# Shaping a minibinder for a Fusarium NadR/Ttd14 AAA domain

The starting design is an 87-residue, three-helix minibinder. Its target is a Fusarium NadR/Ttd14 AAA domain-containing protein, possibly just one domain of it.

Target sequence: MPPNANIPNIYIIGPQSTGKTTLIHKIQDDLQHWLAGTSIESPSIISEVARTLILEAQAVAEKEALQTSSWFISDRSGFDPLVYAKRYVSPQGVQDLQQLPAWIDVKDRMENALIVVCEAGTPWLMDDGVRLMPGSHDEWMAVFDDFFGLLDQVGFEYCIIPRTMLDLSERADFIRMKWNAKRESAVGNDNTGR

Starting binder: QLLAGKGLKVRLAFLAFIFYVLDLIDEIDDAAASGSLSSSSASSLKRFLFEAIEQALEQVSASKSDEEAIKLIEEARKEVEKEVEKQ

The two are predicted to dock like this:
Amino acid sequence: MPPNANIPNIYIIGPQSTGKTTLIHKIQDDLQHWLAGTSIESPSIISEVARTLILEAQAVAEKEALQTSSWFISDRSGFDPLVYAKRYVSPQGVQDLQQLPAWIDVKDRMENALIVVCEAGTPWLMDDGVRLMPGSHDEWMAVFDDFFGLLDQVGFEYCIIPRTMLDLSERADFIRMKWNAKRESAVGNDNTGR
Amino acid sequence: QLLAGKGLKVRLAFLAFIFYVLDLIDEIDDAAASGSLSSSSASSLKRFLFEAIEQALEQVSASKSDEEAIKLIEEARKEVEKEVEKQ
């Protein structure tokens, strides 16, 4: 018997102010459409976690989500703290987090998930008075560069929502297409070959 | 300049403070997008938040002990909470 279909989790990651939370709300609204004609149940949604032990809280939230659902969609991940530790704490900060048992746990789950990076430098952050102060653009782009560098260093596969993709429906459809492709690749052998 | 000379507890506590602030920034952006917060208020508050991170880093880096560093981080968080509630 071939193995059961593995429904990939989705991690939506990236710097602050890249529209991750709004995108997750759009996906939640669209889920009936995503799942139409399938036997796939709705995912759990893991919101941002702000706790003293961020990585351990994320690992617990993921395990709890998988107790009640076959898959989850997470706003940020156990990887995101590595970027900010490197940038705002010390070079040792990445090692601090990677020594935690919770890191091994979340890393294993992320290796099999769809990892979606929201690219910094979108026009809405450059043209809107709500956005970052002058000079903050360089910091925002530097955080994104650190995301990219650490993703490669850890060895995660990921896809990028380009900064030019501004339409919320288009951003959600991009993720749906990548998720379907990854799910179909994981299952996509001819199951008639017993 | 970074917190390399501080113990693990301090470094993790400071990281938790950073993520608390990042969550607030995302909430401020959502509030501004919905119209429940003015663009000028959102911009001013985000500037305060980034300055709060920089100020906390300077104070914690200059502190004489890890216990003092933890207290400075707690104070920074309370100052942020107070300012956000005013908005």
């Amino acid at each position: 018997m071939p193995p059961n279909a593995n429904i990939p989790n989705i991690y939506i990651i990236g710097p602050q102010s890249t529209g991750k939370t709004t995108l997750i709300h759009k996906i939640q609204d669209d889920l009936q459409h995503w799942l139409a004609g399938t036997s796939i149940e709705s995912p759990s949604i893991i919101s941002e976690v702000a706790r003293t032990l961020i990585l351990e809280a994320q690992a617990v939230a993921e395990k709890e989500a998988l107790q009640t659902s076959s898959w989850f969609i997470s706003d940020r991940s156990g990887f995101d703290p590595l970027v900010y530790a490197k940038r705002y704490v010390s070079p040792q900060g990445v090692q601090d987090l990677q020594q935690l048992p919770a890191w091994i746990d979340v890393k294993d789950r992320m290796e099999n998930a769809l990892i979606v990076v929201c690219e910094a430098g979108t026009p809405w952050l450059m043209d809107d008075g709500v956005r970052l102060m002058p000079g903050s653009h360089d910091e925002w782009m530097a955080v994104f560069d650190d995301f990219f560098g650490l993703l490669d260093q850890v060895g995660f596969e990921y896809c990028i929502i380009p900064r030019t993709m501004l339409d919320l429906s288009e951003r959600a459809d991009f993720i749906r297409m990548k998720w379907n492709a990854k799910r179909e690749s994981a299952v996509g052998n001819d199951n008639t070959g017993r | 300049q970074l917190l390399a000379g501080k113990g693990l507890k301090v470094r993790l506590a400071f990281l938790a403070f950073i993520f608390y602030v990042l969550d607030l920034i995302d909430e401020i952006d959502d509030a501004a997008a919905s119209g429940s917060l003015s663009s000028s208020s959102a911009s001013s508050l985000k500037r305060f938040l980034f300055e709060a991170i920089e100020q906390a880093l300077e104070q914690v880096s200059a502190s004489k002990s890890d216990e003092e560093a933890i207290k400075l981080i707690e104070e920074a968080r309370k100052e942020v909470e107070k300012e956000v509630e005013k908005q």

Helix 1 makes most of the contacts. Its Leu15, Ile18 and Phe19 lie along the target helix carrying Tyr84 and Tyr88, while its Asp26 and Asp29 meet the target's Ser17 loop. The binder's opening loop rests against target Val89, and Phe50 of helix 2 reaches target Gln16 and Leu132.

All structures and binding changes here are computed, with nothing measured at the bench. Each candidate makes substitutions in the best design so far and is compared with it.

## Along helices 1 and 2

Problem: What do Ala13Glu and Asp30Ala in helix 1 do alongside Ser39Leu in helix 2?

Solution: Predicted affinity is higher, and all three are kept. Ala30 trades a hydrogen bond to target Thr22 for packing against target Thr21. Glu13 and Leu39, at previously idle positions, graze target Thr52 and Asp128 respectively. No one substitution can take the credit.

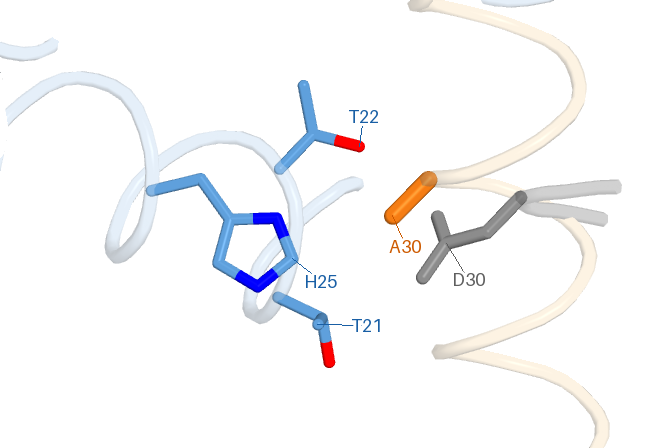
Asp30Ala near target Thr21 and Thr22, with the old side chain gray, the new one orange and target residues blue. Here and below, any dashes link polar atoms that lie close in one sampled model; the text follows the consensus of the predictions, so the two can differ.

Problem: How does the design respond to Leu15Ile, Ile25Thr and Lys46Val?

Solution: Predicted affinity is much lower, so they are dropped. Ile15 loses leucine's contact with target Tyr84, perhaps because it branches closer to the backbone. Thr25 remains marginal, and Val46 in helix 2 cannot supply lysine's hydrogen bond to target Ser17.

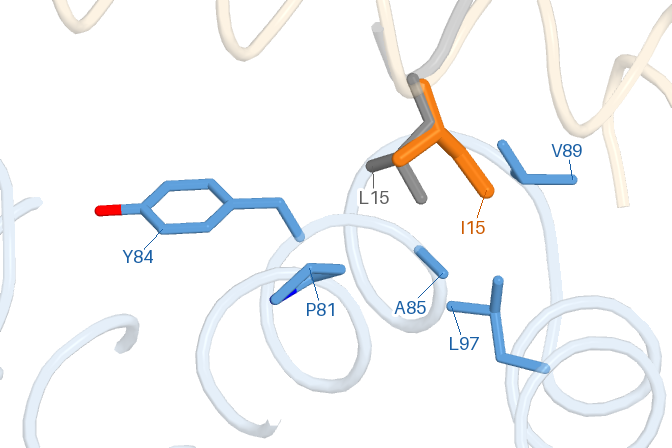
Leu15Ile among target Tyr84, Ala85, Val89 and Leu97.

Problem: What follows from the tyrosines of Asp26Tyr, Asp29Tyr and Leu39Tyr?

Solution: The calculation disfavors them, and none is kept. The binder sits differently. Tyr26 and Tyr29 lean on target Trp124, but Asp26's salt bridges to target Lys20 and Arg76 vanish, as do both aspartates' hydrogen bonds to target Ser17. Tyr39 finds no lasting partner. Ring packing seems a poor substitute for this polar network.

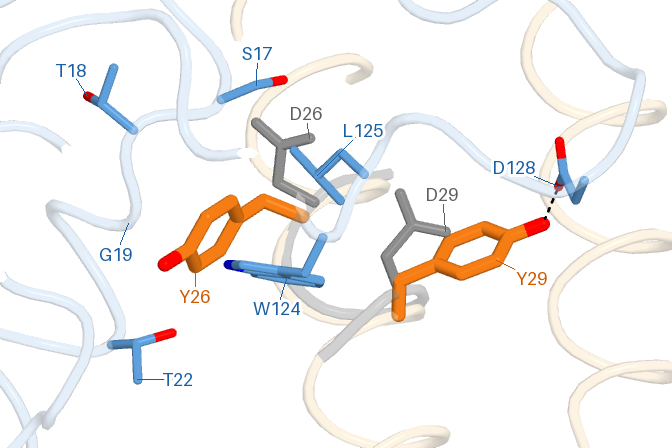
Asp26Tyr and Asp29Tyr near target Ser17 and Trp124, with the old binder laid onto the new pose.

Problem: Does reversing a helix 2 charge with Glu54Lys matter?

Solution: It is predicted to diminish binding and is set aside. Neither side chain holds a steady target contact. Binder Asp29 loses touch with target Trp124, but the contacts offer no clear explanation.

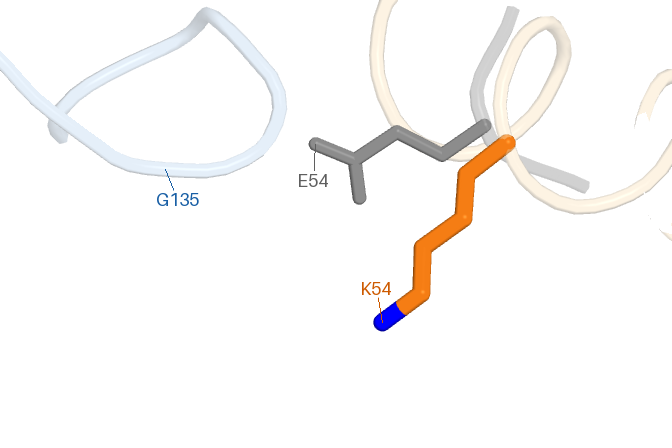
Glu54Lys beside target Gly135.

## The face against the target's Tyr84 helix

Problem: How do Leu15Met, Asp23Glu and Leu57Gly fare?

Solution: The calculation strongly disfavors the set, which is discarded. Met15 misses target Tyr84. The longer Glu23 gives up aspartate's salt bridge to target Arg76 and lies near the like-charged target Glu48. Gly57 loses a light touch on target Tyr88 and may loosen helix 2.

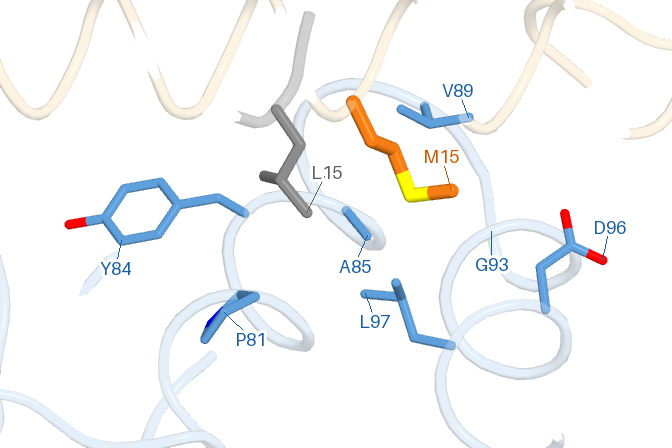
Leu15Met among target Tyr84, Ala85, Val89 and Leu97.

Problem: What comes of shrinking neighboring side chains with Ile18Val and Phe19Ile?

Solution: The pair is predicted to boost binding and carries forward. Val18 still meets target Tyr88. Phe19 touches target Ile54, Arg76, Asp80, Pro81 and Tyr84, whereas Ile19 retains only Pro81. Less bulk may let helix 1 settle better, since binder Phe14 now reaches target Val89 and binder Ile25 presses on target Gln16.

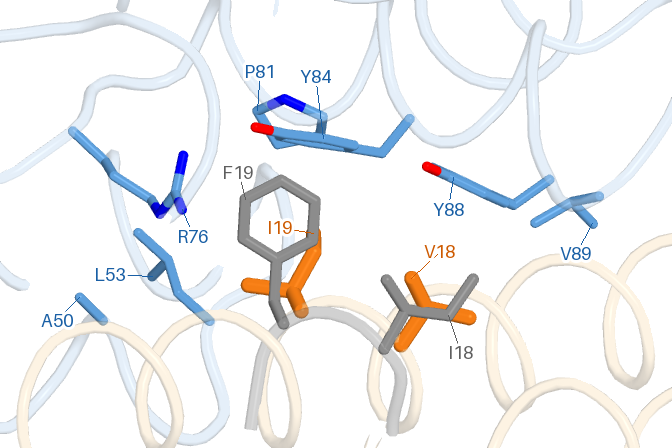
Phe19Ile and Ile18Val near target Pro81, Tyr84 and Tyr88.

Problem: What is the effect of Phe14Asn, Leu15Glu and Asp26Phe in helix 1?

Solution: Predicted affinity falls steeply, and the candidate is abandoned. No reliable placement emerges, so new contacts cannot be read. Polar groups replace side chains that meet hydrophobic target residues such as Val89, and a ring replaces the aspartate paired with target Lys20 and Arg76. Both mismatches could contribute.

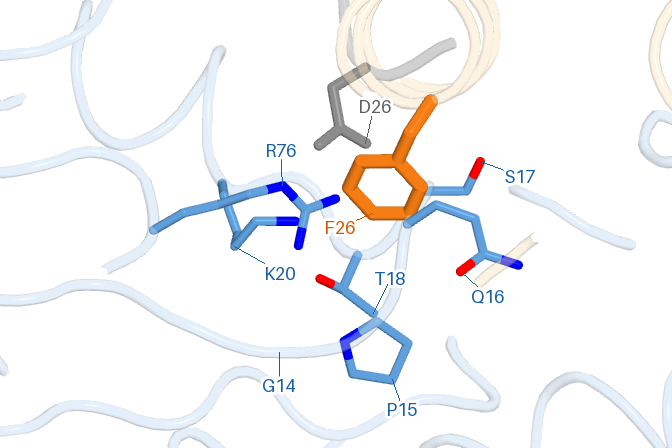
Asp26Phe near target Ser17, Lys20 and Arg76, with the variant laid onto the earlier design's pose.

## The ends and middle of helix 1

Problem: What do Ala32Tyr and Ala33Val, late in helix 1, do with Arg77Phe in helix 3?

Solution: The calculation favors them, and all three stay. Tyr32 reaches target Leu132, where alanine has no partner. Val33 exchanges a faint touch on target Thr22 for packing against target Trp124. Phe77 has no steady contact here, so added hydrophobic coverage by helix 1 is the likelier explanation.

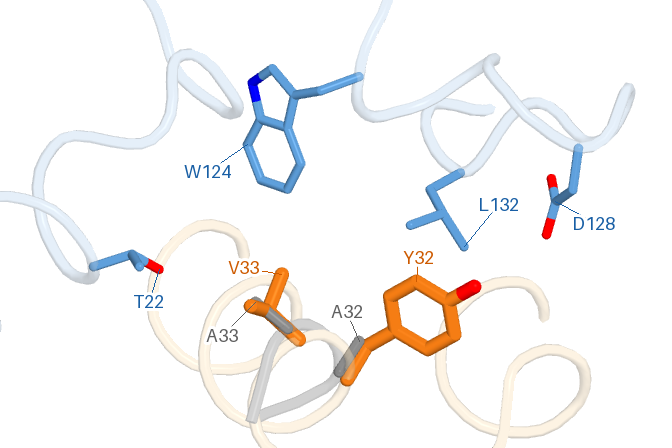
Ala33Val and Ala32Tyr near target Trp124 and Leu132.

Problem: Where do Leu8Ala, Leu22Gly and Glu27Gln lead?

Solution: Predicted affinity is far lower, and none is retained. Ala8 only brushes target Asp96, and Gln27 loses glutamate's contact with target Val49. Gly22 removes the side chain lying against target Gln16 and Tyr84, probably leaving a gap and a more flexible helix.

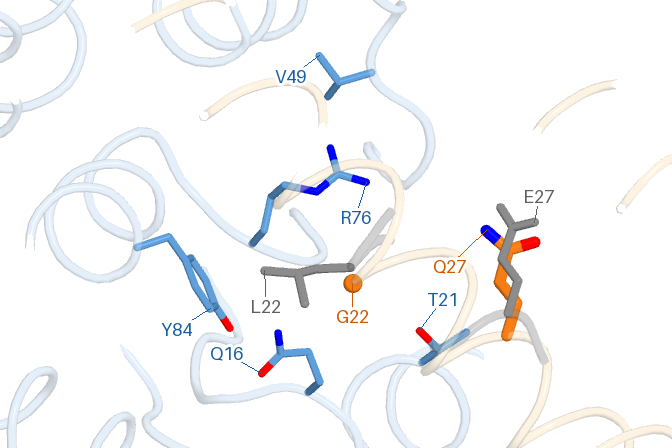
Leu22Gly and Glu27Gln near target Gln16, Val49 and Tyr84.

Problem: What does Arg11Gln do alone, early in helix 1?

Solution: It is predicted to boost binding and joins the best design so far. Gln11 keeps the contact with target Val89 but forfeits arginine's salt bridge to target Asp96. Nearby, binder Leu12, Phe14 and Val18 gain target Leu97, Tyr88 and Tyr84 respectively. That packing may outweigh the charge pair.

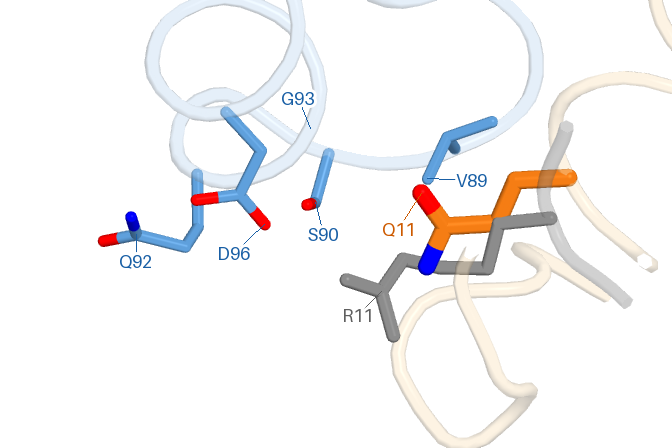
Arg11Gln near target Val89, Gln92 and Asp96.

Problem: How does helix 1 take Leu15Phe, Asp23Leu and Tyr32Phe?

Solution: They are predicted to diminish binding sharply and are left out. The calculation cannot place this binder with confidence. Phe15 may crowd target Tyr84 and Ala85. Leu23 lacks the charge that pairs with target Arg76, and Phe32 lacks the hydroxyl available to hydrogen-bond with target Asp128.

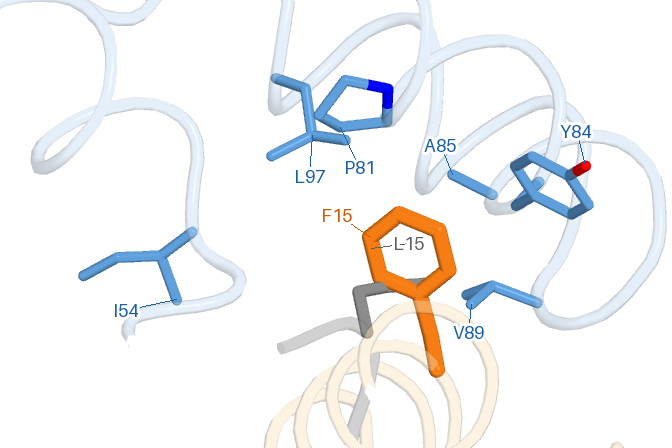
Leu15Phe near target Tyr84, Ala85 and Leu97.

## Helix 1 and the helices beside it

Problem: What happens with Leu22Tyr and Lys46Met?

Solution: Predicted affinity is lower, so both are dropped. Tyr22 preserves leucine's contacts and adds a hydrogen bond to target Tyr88. Met46, however, loses lysine's hydrogen bonds to target Ser17 and the target Leu132 backbone, and binder Asp29 also releases Ser17. These polar losses plausibly dominate.

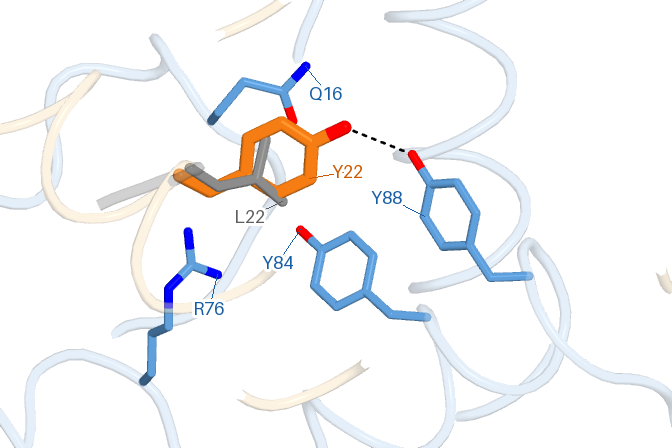
Leu22Tyr among target Gln16, Tyr84 and Tyr88.

Problem: What about Glu27Lys, Glu54Lys and Glu81Asp, one in each helix?

Solution: This combination is favored by the calculation and is adopted. Lys27 removes a negative charge near target Glu48, and Asp81 turns a glancing contact with target Arg51 into a salt bridge. Binder Tyr20 and Glu13 gain hydrogen bonds to target Arg51 and Thr52 respectively. Lys54, disfavored alone earlier, still lacks a partner and may simply be a passenger.

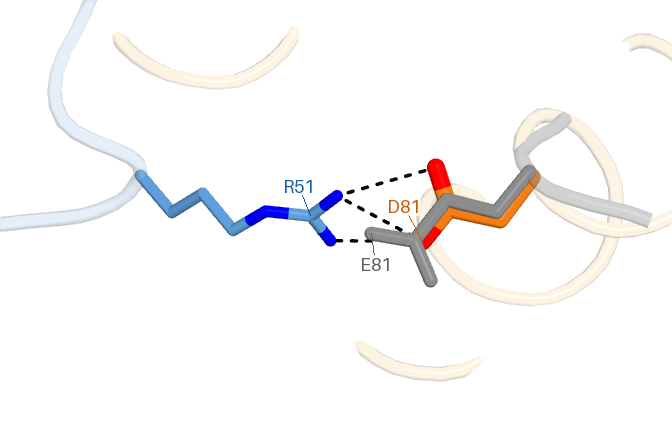
Glu81Asp beside target Arg51.

Problem: What results from Leu22Pro and Leu57Gln?

Solution: Predicted affinity is much lower, and neither is kept. Pro22 retains target Tyr84 but loses target Gln16 and a backbone hydrogen bond to target Arg76, and proline probably distorts the helix. Gln57 swaps packing against target Tyr88 for a hydrogen bond to its backbone.

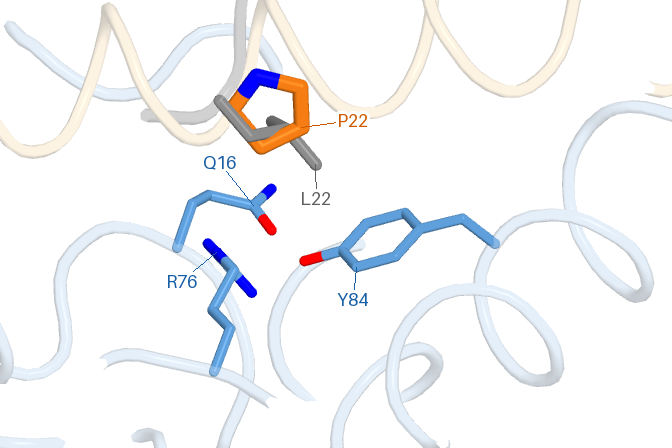
Leu22Pro near target Gln16, Arg76 and Tyr84.

Problem: How do the rings of Val18Trp and Ser43Tyr fare?

Solution: The calculation heavily disfavors them, and they are discarded. Trp18 keeps target Tyr88 but loses target Tyr84, while Tyr43 in helix 2 gives up serine's hydrogen bond to the target Arg131 backbone. The binder shifts, suggesting too much bulk at one or both sites.

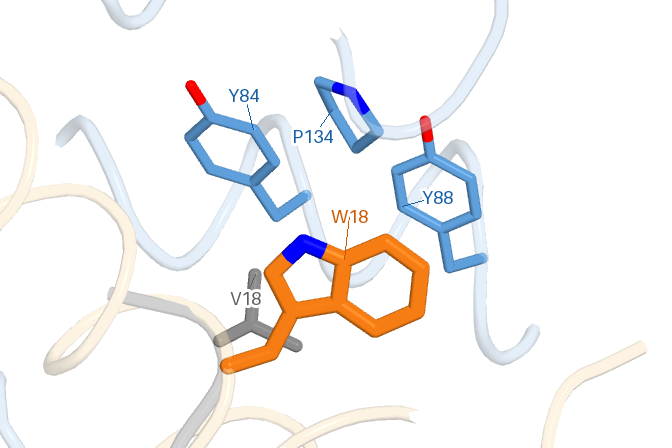
Val18Trp near target Tyr84, Tyr88 and Pro134.

## The whole interface

The best design overall is the candidate that adds Glu27Lys, Glu54Lys and Glu81Asp. It also carries Arg11Gln, Ala13Glu, Ile18Val, Phe19Ile, Asp30Ala, Ala32Tyr, Ala33Val, Ser39Leu and Arg77Phe. Its predicted affinity is far higher than the starting design's, and its interface is modelled with confidence.

Final binder: QLLAGKGLKVQLEFLAFVIYVLDLIDKIDAAYVSGSLSLSSASSLKRFLFEAIKQALEQVSASKSDEEAIKLIEEAFKEVDKEVEKQ

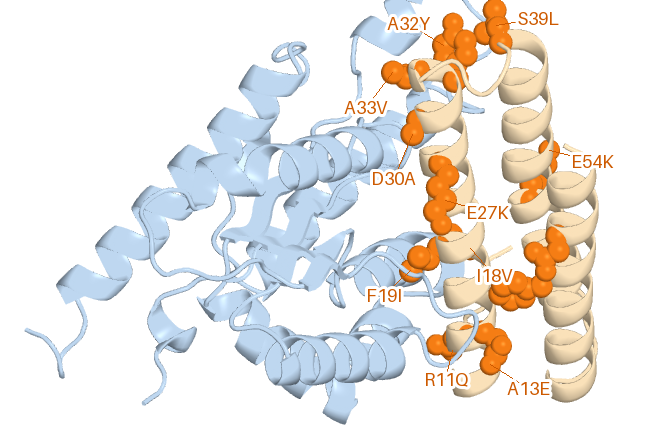
The final complex, with the target pale blue, the binder pale orange and side chains that differ from the start as orange spheres.

The predictions favor aliphatic side chains of moderate size against the target's Tyr84 helix: binder Leu15, Val18, Ile19 and Leu22, with neutral Gln11 nearby. Around target Ser17, Lys20 and Arg76, they favor a polar network of binder Asp26, Asp29 and Lys46. At the edges, binder Tyr32 and Val33 cover target Leu132 and Trp124, Ser43 bonds to the target Arg131 backbone, and Asp81 pairs with target Arg51.

Most substitutions come in groups, so individual roles remain inferences. The predictions argue against replacing Leu15, putting a bulky ring at binder position 18, placing glycine or proline at 22, and trading the charges at 23, 26 or 46 for uncharged, hydrophobic side chains.